The target was a Streptomyces protein annotated as containing a histidine kinase/HSP90-like ATPase domain, and the sequence used may represent just one domain of it.

Target sequence: MEYVNLDAQVGDLSGILDPARYLSHLPTISGDLPPGAWAFATDTDHYDFSSRRCVRDLMLRAVRGAGGEEMEVEFQHNCWKHDQDLLIRYAGVSSFVIDPVDEDRGTDLGPVILDEILPHGDGCSHEIACWDGTLTLVCRDLQATWTEATCSSKA

The starting design was a 94-residue minibinder: SNNMEMETEVEYGGIKVKKLKIEDGKLIIVLENEKGEVKTIVLPVNASPQEIFDALKDVVSEWLPDESEEELKKIANQIYNLVFDFRVVWKRQQ

The two are predicted to dock like this:
């Protein structure tokens, strides 16, 4: 990631896995992001760790359409924190990389740490860092939709 | 499998996070209130996010009984996210 800080060391942990530099940069790229990417990146809940619609702690549930120009990536809520699932629909996909820290994990990447959306050509890149790996997409635009969720473990 | 330890002066709602430690498969969280009272939370290092949050909320609620439920959750979540970052750093060094 270029602006989101994921470079922490023991002794310097005062909130240092944080989006602050990205959020400071975001206004300077307002004309360079596609409309859907801009709407998602600037959603006030996106990086608010106290919000029930925050990206932190989401769990990757599904990747659909890999290898095509349209893809869906779905994240399951975490019942103690979120009340909605996140579906991201990517259009005009030119690159998709899933990079687990352990090849045996496949799509089992653990909780989301943070993500970053940047301009890329006529579209954008989306890098999603998880505990056990990273997803990176390059696309023309994306649309993020939150949908109401019910926790099966509490039913 | 590696041990890790961090001392801090970070405060949320008057509650200081004095120490975070992972040792022998345990996550150790040392908290201090404004009166200088200390509580130590000990959990498995693989404790779920909910188990960690609930343990933190219990201490915060005991020490701040006059705060609203929303404020108690906010303070517990702030401490939780520091613990989250500490666990991420530990996991990346395995």
């Amino acid at each position: 990631m270029e602006y989101v800080n994921l470079d922490a060391q023991v002794g310097d942990l005062s909130g240092i896995l944080d989006p602050a530099r990205y959020l400071s940069h975001l206004p300077t790229i307002s004309g360079d992001l596609p409309p859907g990417a801009w709407a998602f990146a600037t959603d006030t809940d996106h990086y608010d760790f106290s919000s029930r619609r925050c990206v932190r702690d989401l769990m990757l549930r599904a990747v659909r359409g890999a290898g095509g120009e349209e893809m869906e990536v779905e994240f399951q809520h975490n019942c103690w924190k979120h009340d909605q699932d996140l579906l991201i629909r990517y259009a005009g996909v030119s690159s998709f990389v899933i990079d687990p820290v352990d090849e045996d994990r496949g799509t089992d990447l653990g909780p989301v740490i943070l993500d970053e959306i940047l301009p890329h050509g006529d579209g954008c890149s989306h890098e999603i860092a998880c505990w056990d790996g990273t997803l990176t997409l390059v696309c023309r635009d994306l649309q993020a939709t939150w949908t109401e969720a019910t926790c099966s473990s509490k039913a | 499998s590696n041990n890790m330890e961090m001392e801090t002066e970070v405060e949320y709602g008057g509650i200081k996070v004095k120490k975070l430690k992972i040792e022998d498969g345990k996550l150790i969280i040392v908290l201090e209130n404004e009166k200088g009272e200390v509580k130590t939370i000990v959990l498995p290092v693989n404790a779920s996010p909910q188990e960690i949050f609930d343990a933190l909320k219990d201490v915060v609620s005991e020490w701040l009984p006059d705060e609203s439920e929303e404020e108690l959750k906010k303070i517990a979540n702030q401490i939780y996210n520091l613990v989250f970052d500490f666990r991420v750093v530990w996991k990346r060094q395995q």

The site on the target consisted mostly of loops, which supplied the aromatic residues F49, W80 and W131, the aliphatic residues V10, L13 and L17, and the charged residues R52, R56, K81 and D132. Target strands added D57 and I113. The binder faced this surface mainly with its second helix, assisted by its first helix and first strand. All structures and binding outcomes described here came from computation, and none was measured. Each candidate was made from, and compared with, the template, meaning the best design up to that point.

## Candidate 1: Y80W

The swap Y80W, in the binder's second helix, lowered predicted affinity. The tyrosine had hydrogen-bonded to target D57 and rested against both D57 and target W80. Tryptophan preserved the hydrogen bond and the aromatic contact but lost the packing against D57, while binder V88 lost touch with target W131. The larger ring may have fitted less well and disturbed the seating of the helix. The starting design remained the template.

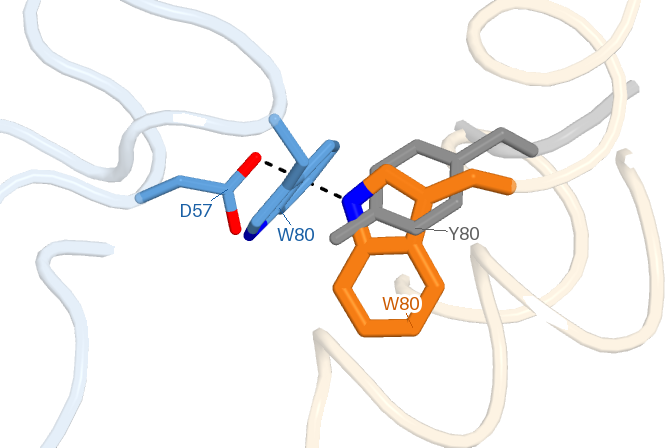
The Y80W swap beside target D57 and W80, with the old side chain in gray, the new one in orange and target residues in blue. Throughout, dashed lines are the polar contacts of just the one model drawn; only those that persist from model to model count as bonds in the text.

## Candidate 2: F84L

With F84L, the modelled interaction got weaker. From the second helix, phenylalanine had reached target R56, D57, I113 and W131, whereas leucine reached only R56 and W131. Binder V88 and K91 also came away from target W131, and new contacts from binder P49 to target P111 and W131 did not compensate. The broad aromatic ring probably covered this patch better, and it was retained.

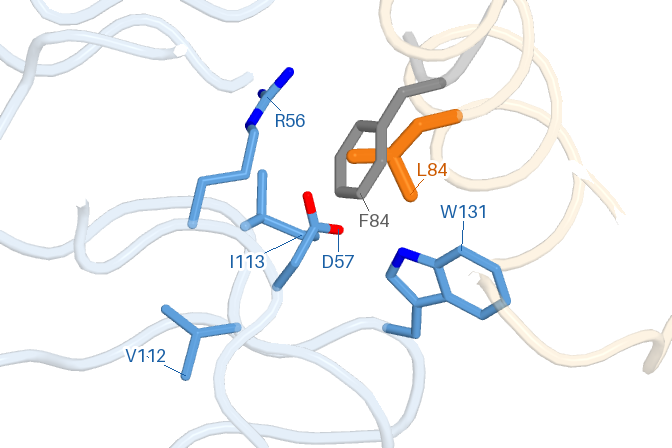
The F84L swap among target R56, D57, I113 and W131.

## Candidate 3: F53S+D85Y+F86Y

Together, F53S+D85Y+F86Y were predicted to diminish binding sharply. In the second helix, D85 had formed a salt bridge with target R56. Tyrosine gave that up, although it kept contact with target L17, reached A8 and I16, and hydrogen-bonded to the backbone of target Q9. In the first helix, S53 still touched target W80, but serine offers much less nonpolar surface than phenylalanine. Binder position 86 made no consistent contact in either form. Losing the charge pair or the ring at 53 could have been costly, but the effects could not be separated, and all three swaps were dropped.

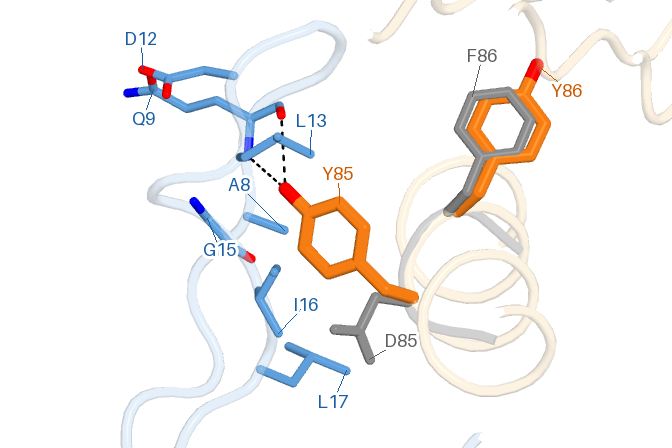
The D85Y and F86Y swaps near target A8, Q9, L13, I16 and L17.

## Candidate 4: F53I+N81L

Predicted affinity was lower for F53I+N81L. Isoleucine maintained the contact with target W80. In the second helix, leucine stayed against target F49 but could not make asparagine's hydrogen bond to target R56. Binder R92 gained packing against target L6. Either the missing hydrogen bond or the smaller, nonaromatic side chain at 53 might have caused the decline, and neither swap was kept.

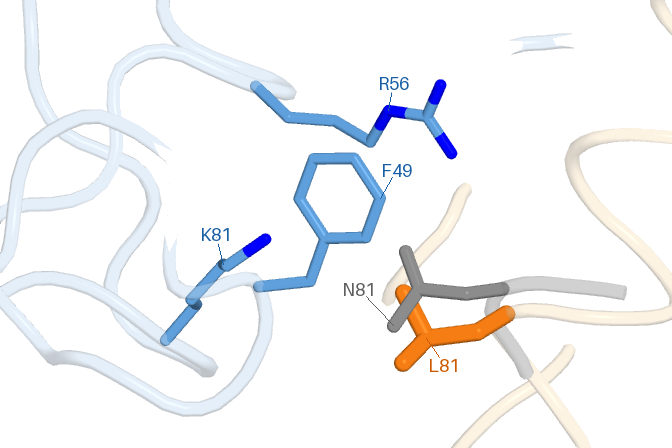
The N81L swap with target F49, R56 and K81.

## Candidate 5: N81W

The single swap N81W made the modelled interaction much weaker. Tryptophan lost the hydrogen bond to target R56, but formed one to the backbone of target F49 and lay against target F49, R56, D57 and K81. These contacts alone did not explain so large a decline. Possibly the bulky ring crowded charged groups or screened them from water. The template kept its asparagine.

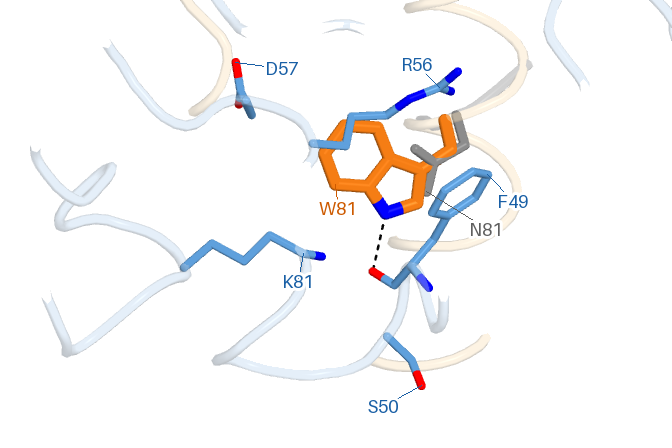
The N81W swap amid target F49, S50, R56, D57 and K81.

## Candidate 6: P49E+Y80L+K91A

For P49E+Y80L+K91A, predicted affinity was far lower, and the swaps were discarded. The binder could not be placed reliably on the target, so only the old contacts offered clues. P49, in the first helix, had touched target W80, Y80 had hydrogen-bonded to target D57, and K91 had lain against target W131 while pairing with D132. Leucine and alanine cannot form those polar links, and glutamate introduced a charge at a nonpolar contact. Any of these changes could have contributed.

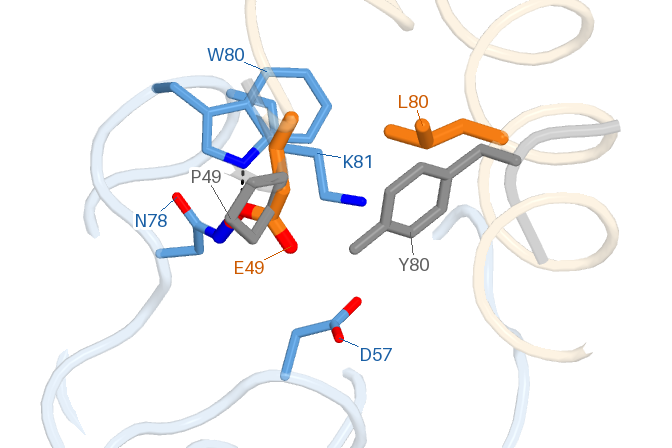
The P49E and Y80L swaps shown with target D57, N78, W80 and K81.

## Candidate 7: Q50M

Q50M left predicted affinity essentially unchanged. At this first-helix position, glutamine and methionine both leaned on target W80. The two are similar in length, and making the contact less polar apparently offered little. The template stayed as it was.

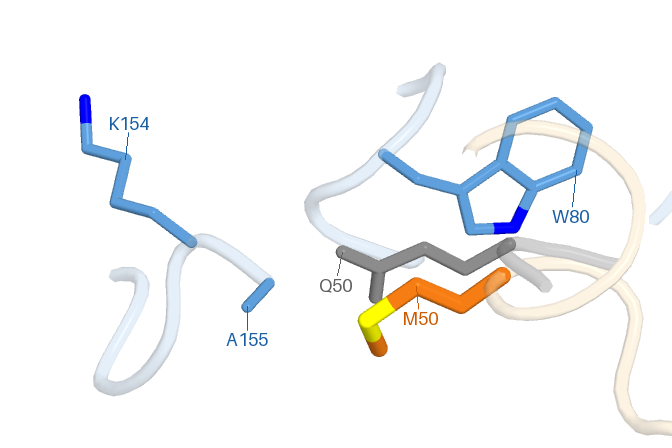
The Q50M swap with target W80, K154 and A155.

## Candidate 8: N81L+K91I

The modelled interaction held about level with N81L+K91I. L81 again touched target F49 without bonding to R56. I91 kept the contact with target W131 and lost the salt bridge to target D132, but it also removed a positive charge from the vicinity of target R105. Meanwhile, binder P49 reached target P111 and W131. Gains and losses may have cancelled, which suggested that neither polar link was indispensable. The pair was not carried forward.

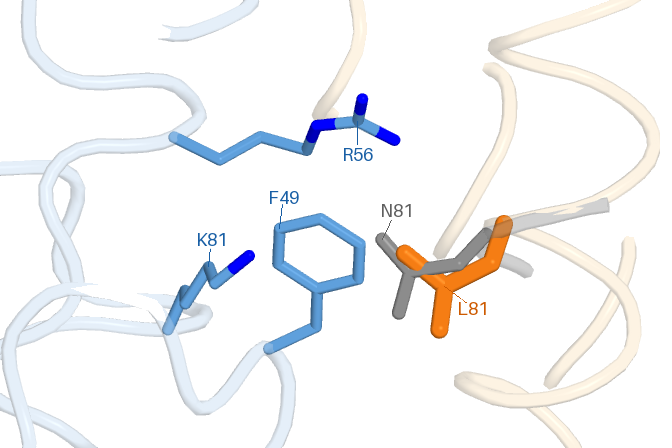
The N81L swap next to target F49, R56 and K81.

## Candidate 9: P49Y+R92L

P49Y+R92L was predicted to diminish binding. Tyrosine touched target N78 as well as W80. Near the end of the second helix, leucine only grazed target L6, whose backbone had accepted a hydrogen bond from arginine. Binder Q50 also parted from target W80, and binder V89 from target A8. These losses plausibly outweighed the added contact, though neither swap could be blamed alone. Both were set aside.

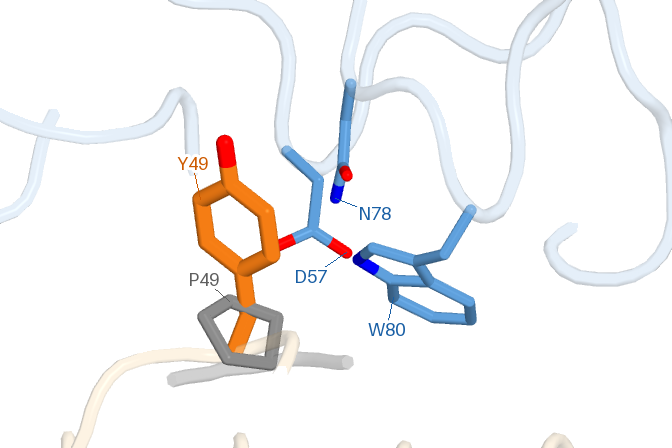
The P49Y swap near target D57, N78 and W80.

## Candidate 10: P49F

With P49F, predicted affinity stayed about the same. Phenylalanine extended proline's contact with target W80 to include P111 and W131. However, binder F84 lost its contact with target D57, as did binder V89 with target A8. The ring may have filled space locally at the expense of the fit elsewhere, and it was not adopted.

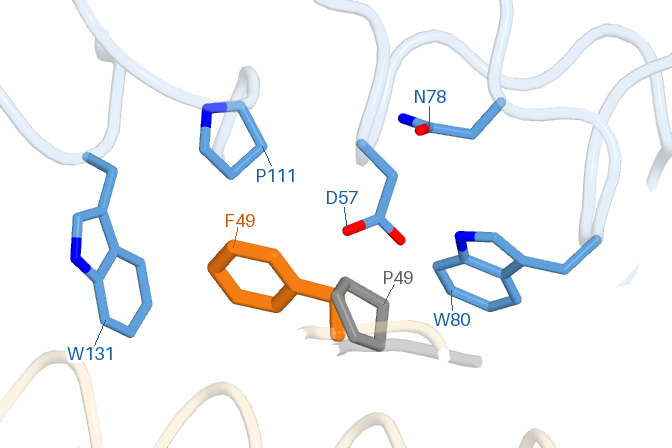
The P49F swap beside target W80, P111 and W131.

## Candidate 11: P49L+K73W

With P49L+K73W, the modelled interaction got stronger. Leucine settled against target W80, P111 and W131, a nonpolar group suited to an aliphatic side chain. In the second helix, K73 had placed a positive charge close to target R52. Tryptophan removed that charge, lay against target S50, R52 and K81, and hydrogen-bonded to the backbone of target W80. Since P49F had reached the same partners as leucine without benefit, K73W may have mattered, but it was never tested alone. This candidate became the template.

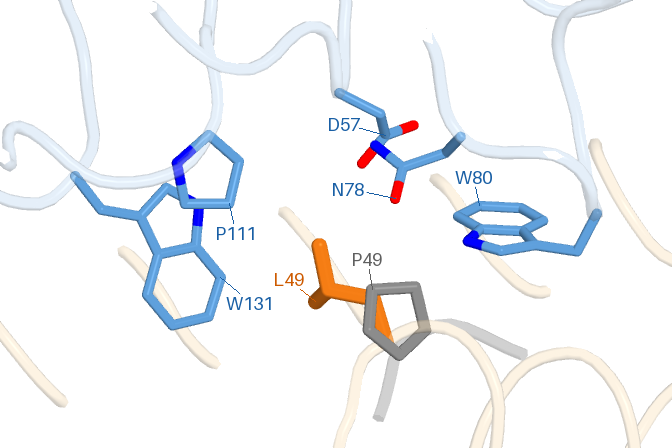
The P49L swap beside target W80, P111 and W131.

## Candidate 12: L49Y+N81A+D85G

Predicted affinity was much lower after L49Y+N81A+D85G, and no dependable model of the complex emerged. The swaps replaced the leucine facing target W80, P111 and W131 and removed the side chains that had made a hydrogen bond and a salt bridge with target R56. Glycine also tends to destabilize helices. The individual effects remained unresolved, and candidate 11 continued as the template.

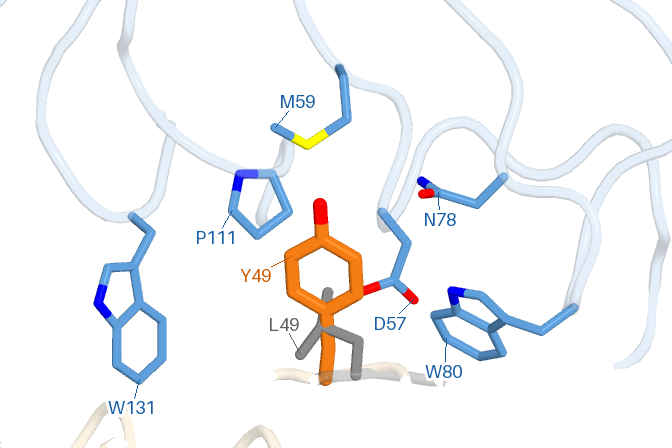
The L49Y swap shown with target D57, W80, P111 and W131.

## Candidate 13: E5T+N77S+D85E

E5T+N77S+D85E had no appreciable effect on predicted binding. Position 5, in the binder's first strand, only brushed target V10 before and after. In the second helix, serine lost the hydrogen bond from N77 to the backbone of target F49, and W73 lost its bond to the backbone of target W80. Binder K91 also came near the like charge of target R105. E85, however, preserved the salt bridge to target R56 and added packing against it, consistent with either acidic residue serving there. None of the swaps was retained.

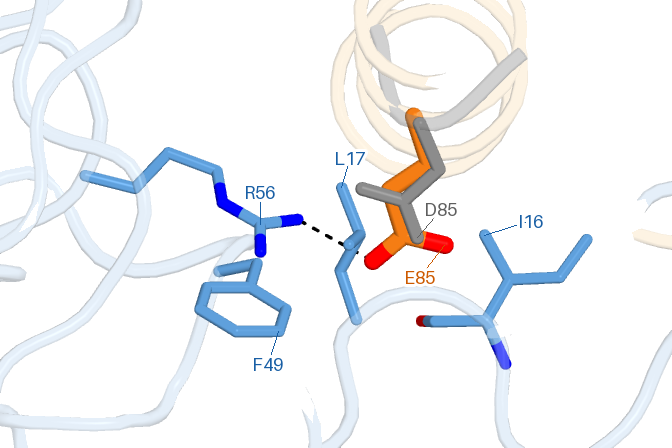
The D85E swap among target I16, L17, F49 and R56.

## Candidate 14: Y80K

Y80K was predicted to boost binding. Lysine replaced tyrosine's hydrogen bond to target D57 with a salt bridge and still lay against target W80. Binder L49 gained contact with target D57, and binder F86 with target L13. The improvement came despite the nearby positive charge of target K81, the loss of binder N81's hydrogen bond to target R56, and the separation of binder K91 from target W131. Given the decline with tryptophan, this position seemed to benefit more from complementary charge than from bulk. The swap joined the template.

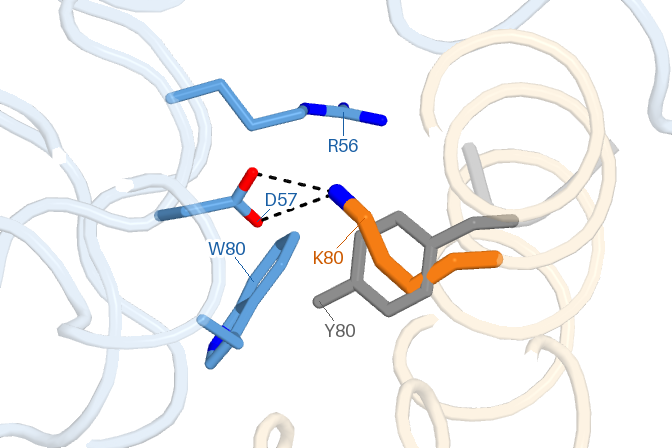
The Y80K swap with target R56, D57 and W80.

## Candidate 15: F53W+L72Q+R87K

Predicted affinity was higher with F53W+L72Q+R87K. W53 met target W80, as phenylalanine had, and K87 in the second helix met target W131, as arginine had. Position 72, in the same helix, had no lasting target contact either way. Binder K91 regained target W131, while binder V88 lost it and binder Q50 lost target W80. The larger ring at 53 may have improved aromatic packing, but the contacts gave no clear explanation and no swap was isolated. All three were carried forward.

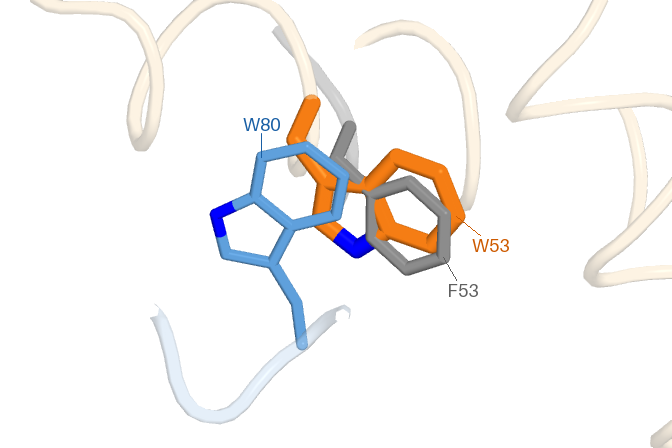
The F53W swap next to target W80.

## The resulting design

Candidate 15 was the best design overall, carrying P49L+F53W+L72Q+K73W+Y80K+R87K. Its predicted affinity was far higher than that of the starting design, and its interface was modelled with confidence.

Final sequence: SNNMEMETEVEYGGIKVKKLKIEDGKLIIVLENEKGEVKTIVLPVNASLQEIWDALKDVVSEWLPDESEEEQWKIANQIKNLVFDFKVVWKRQQ

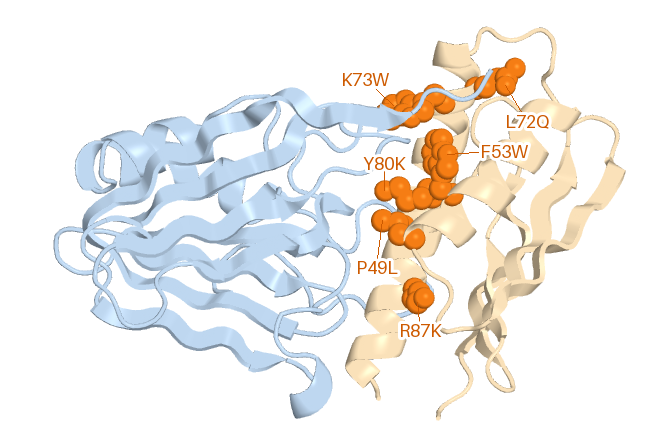
The whole final complex, with the target in pale blue, the binder in pale orange and side chains that differ from the start as orange spheres.

## What the predictions favored

The binder's second helix carried most of the interface. There the predictions favored lysine at 80, opposite target D57, and phenylalanine over leucine at 84, against target R56, I113 and W131. Single swaps supported both preferences. Evidence from combined swaps pointed to an acidic residue at 85 to pair with target R56, and to tryptophan in place of lysine at 73, beside target R52. In the first helix, the favored combinations placed leucine at 49, against target W80, P111 and W131, and a large aromatic residue at 53, against target W80.

The predictions argued against tryptophan at binder positions 80 and especially 81, where the compact asparagine was retained. Combinations that removed the acid at 85, the ring at 53 or the arginine at 92 also fared poorly, although the responsible swaps were uncertain. Additional contacts were not enough by themselves: predicted binding to this target was best when complementary charges faced its R56 and D57 and well-fitting nonpolar side chains covered its W80 and W131.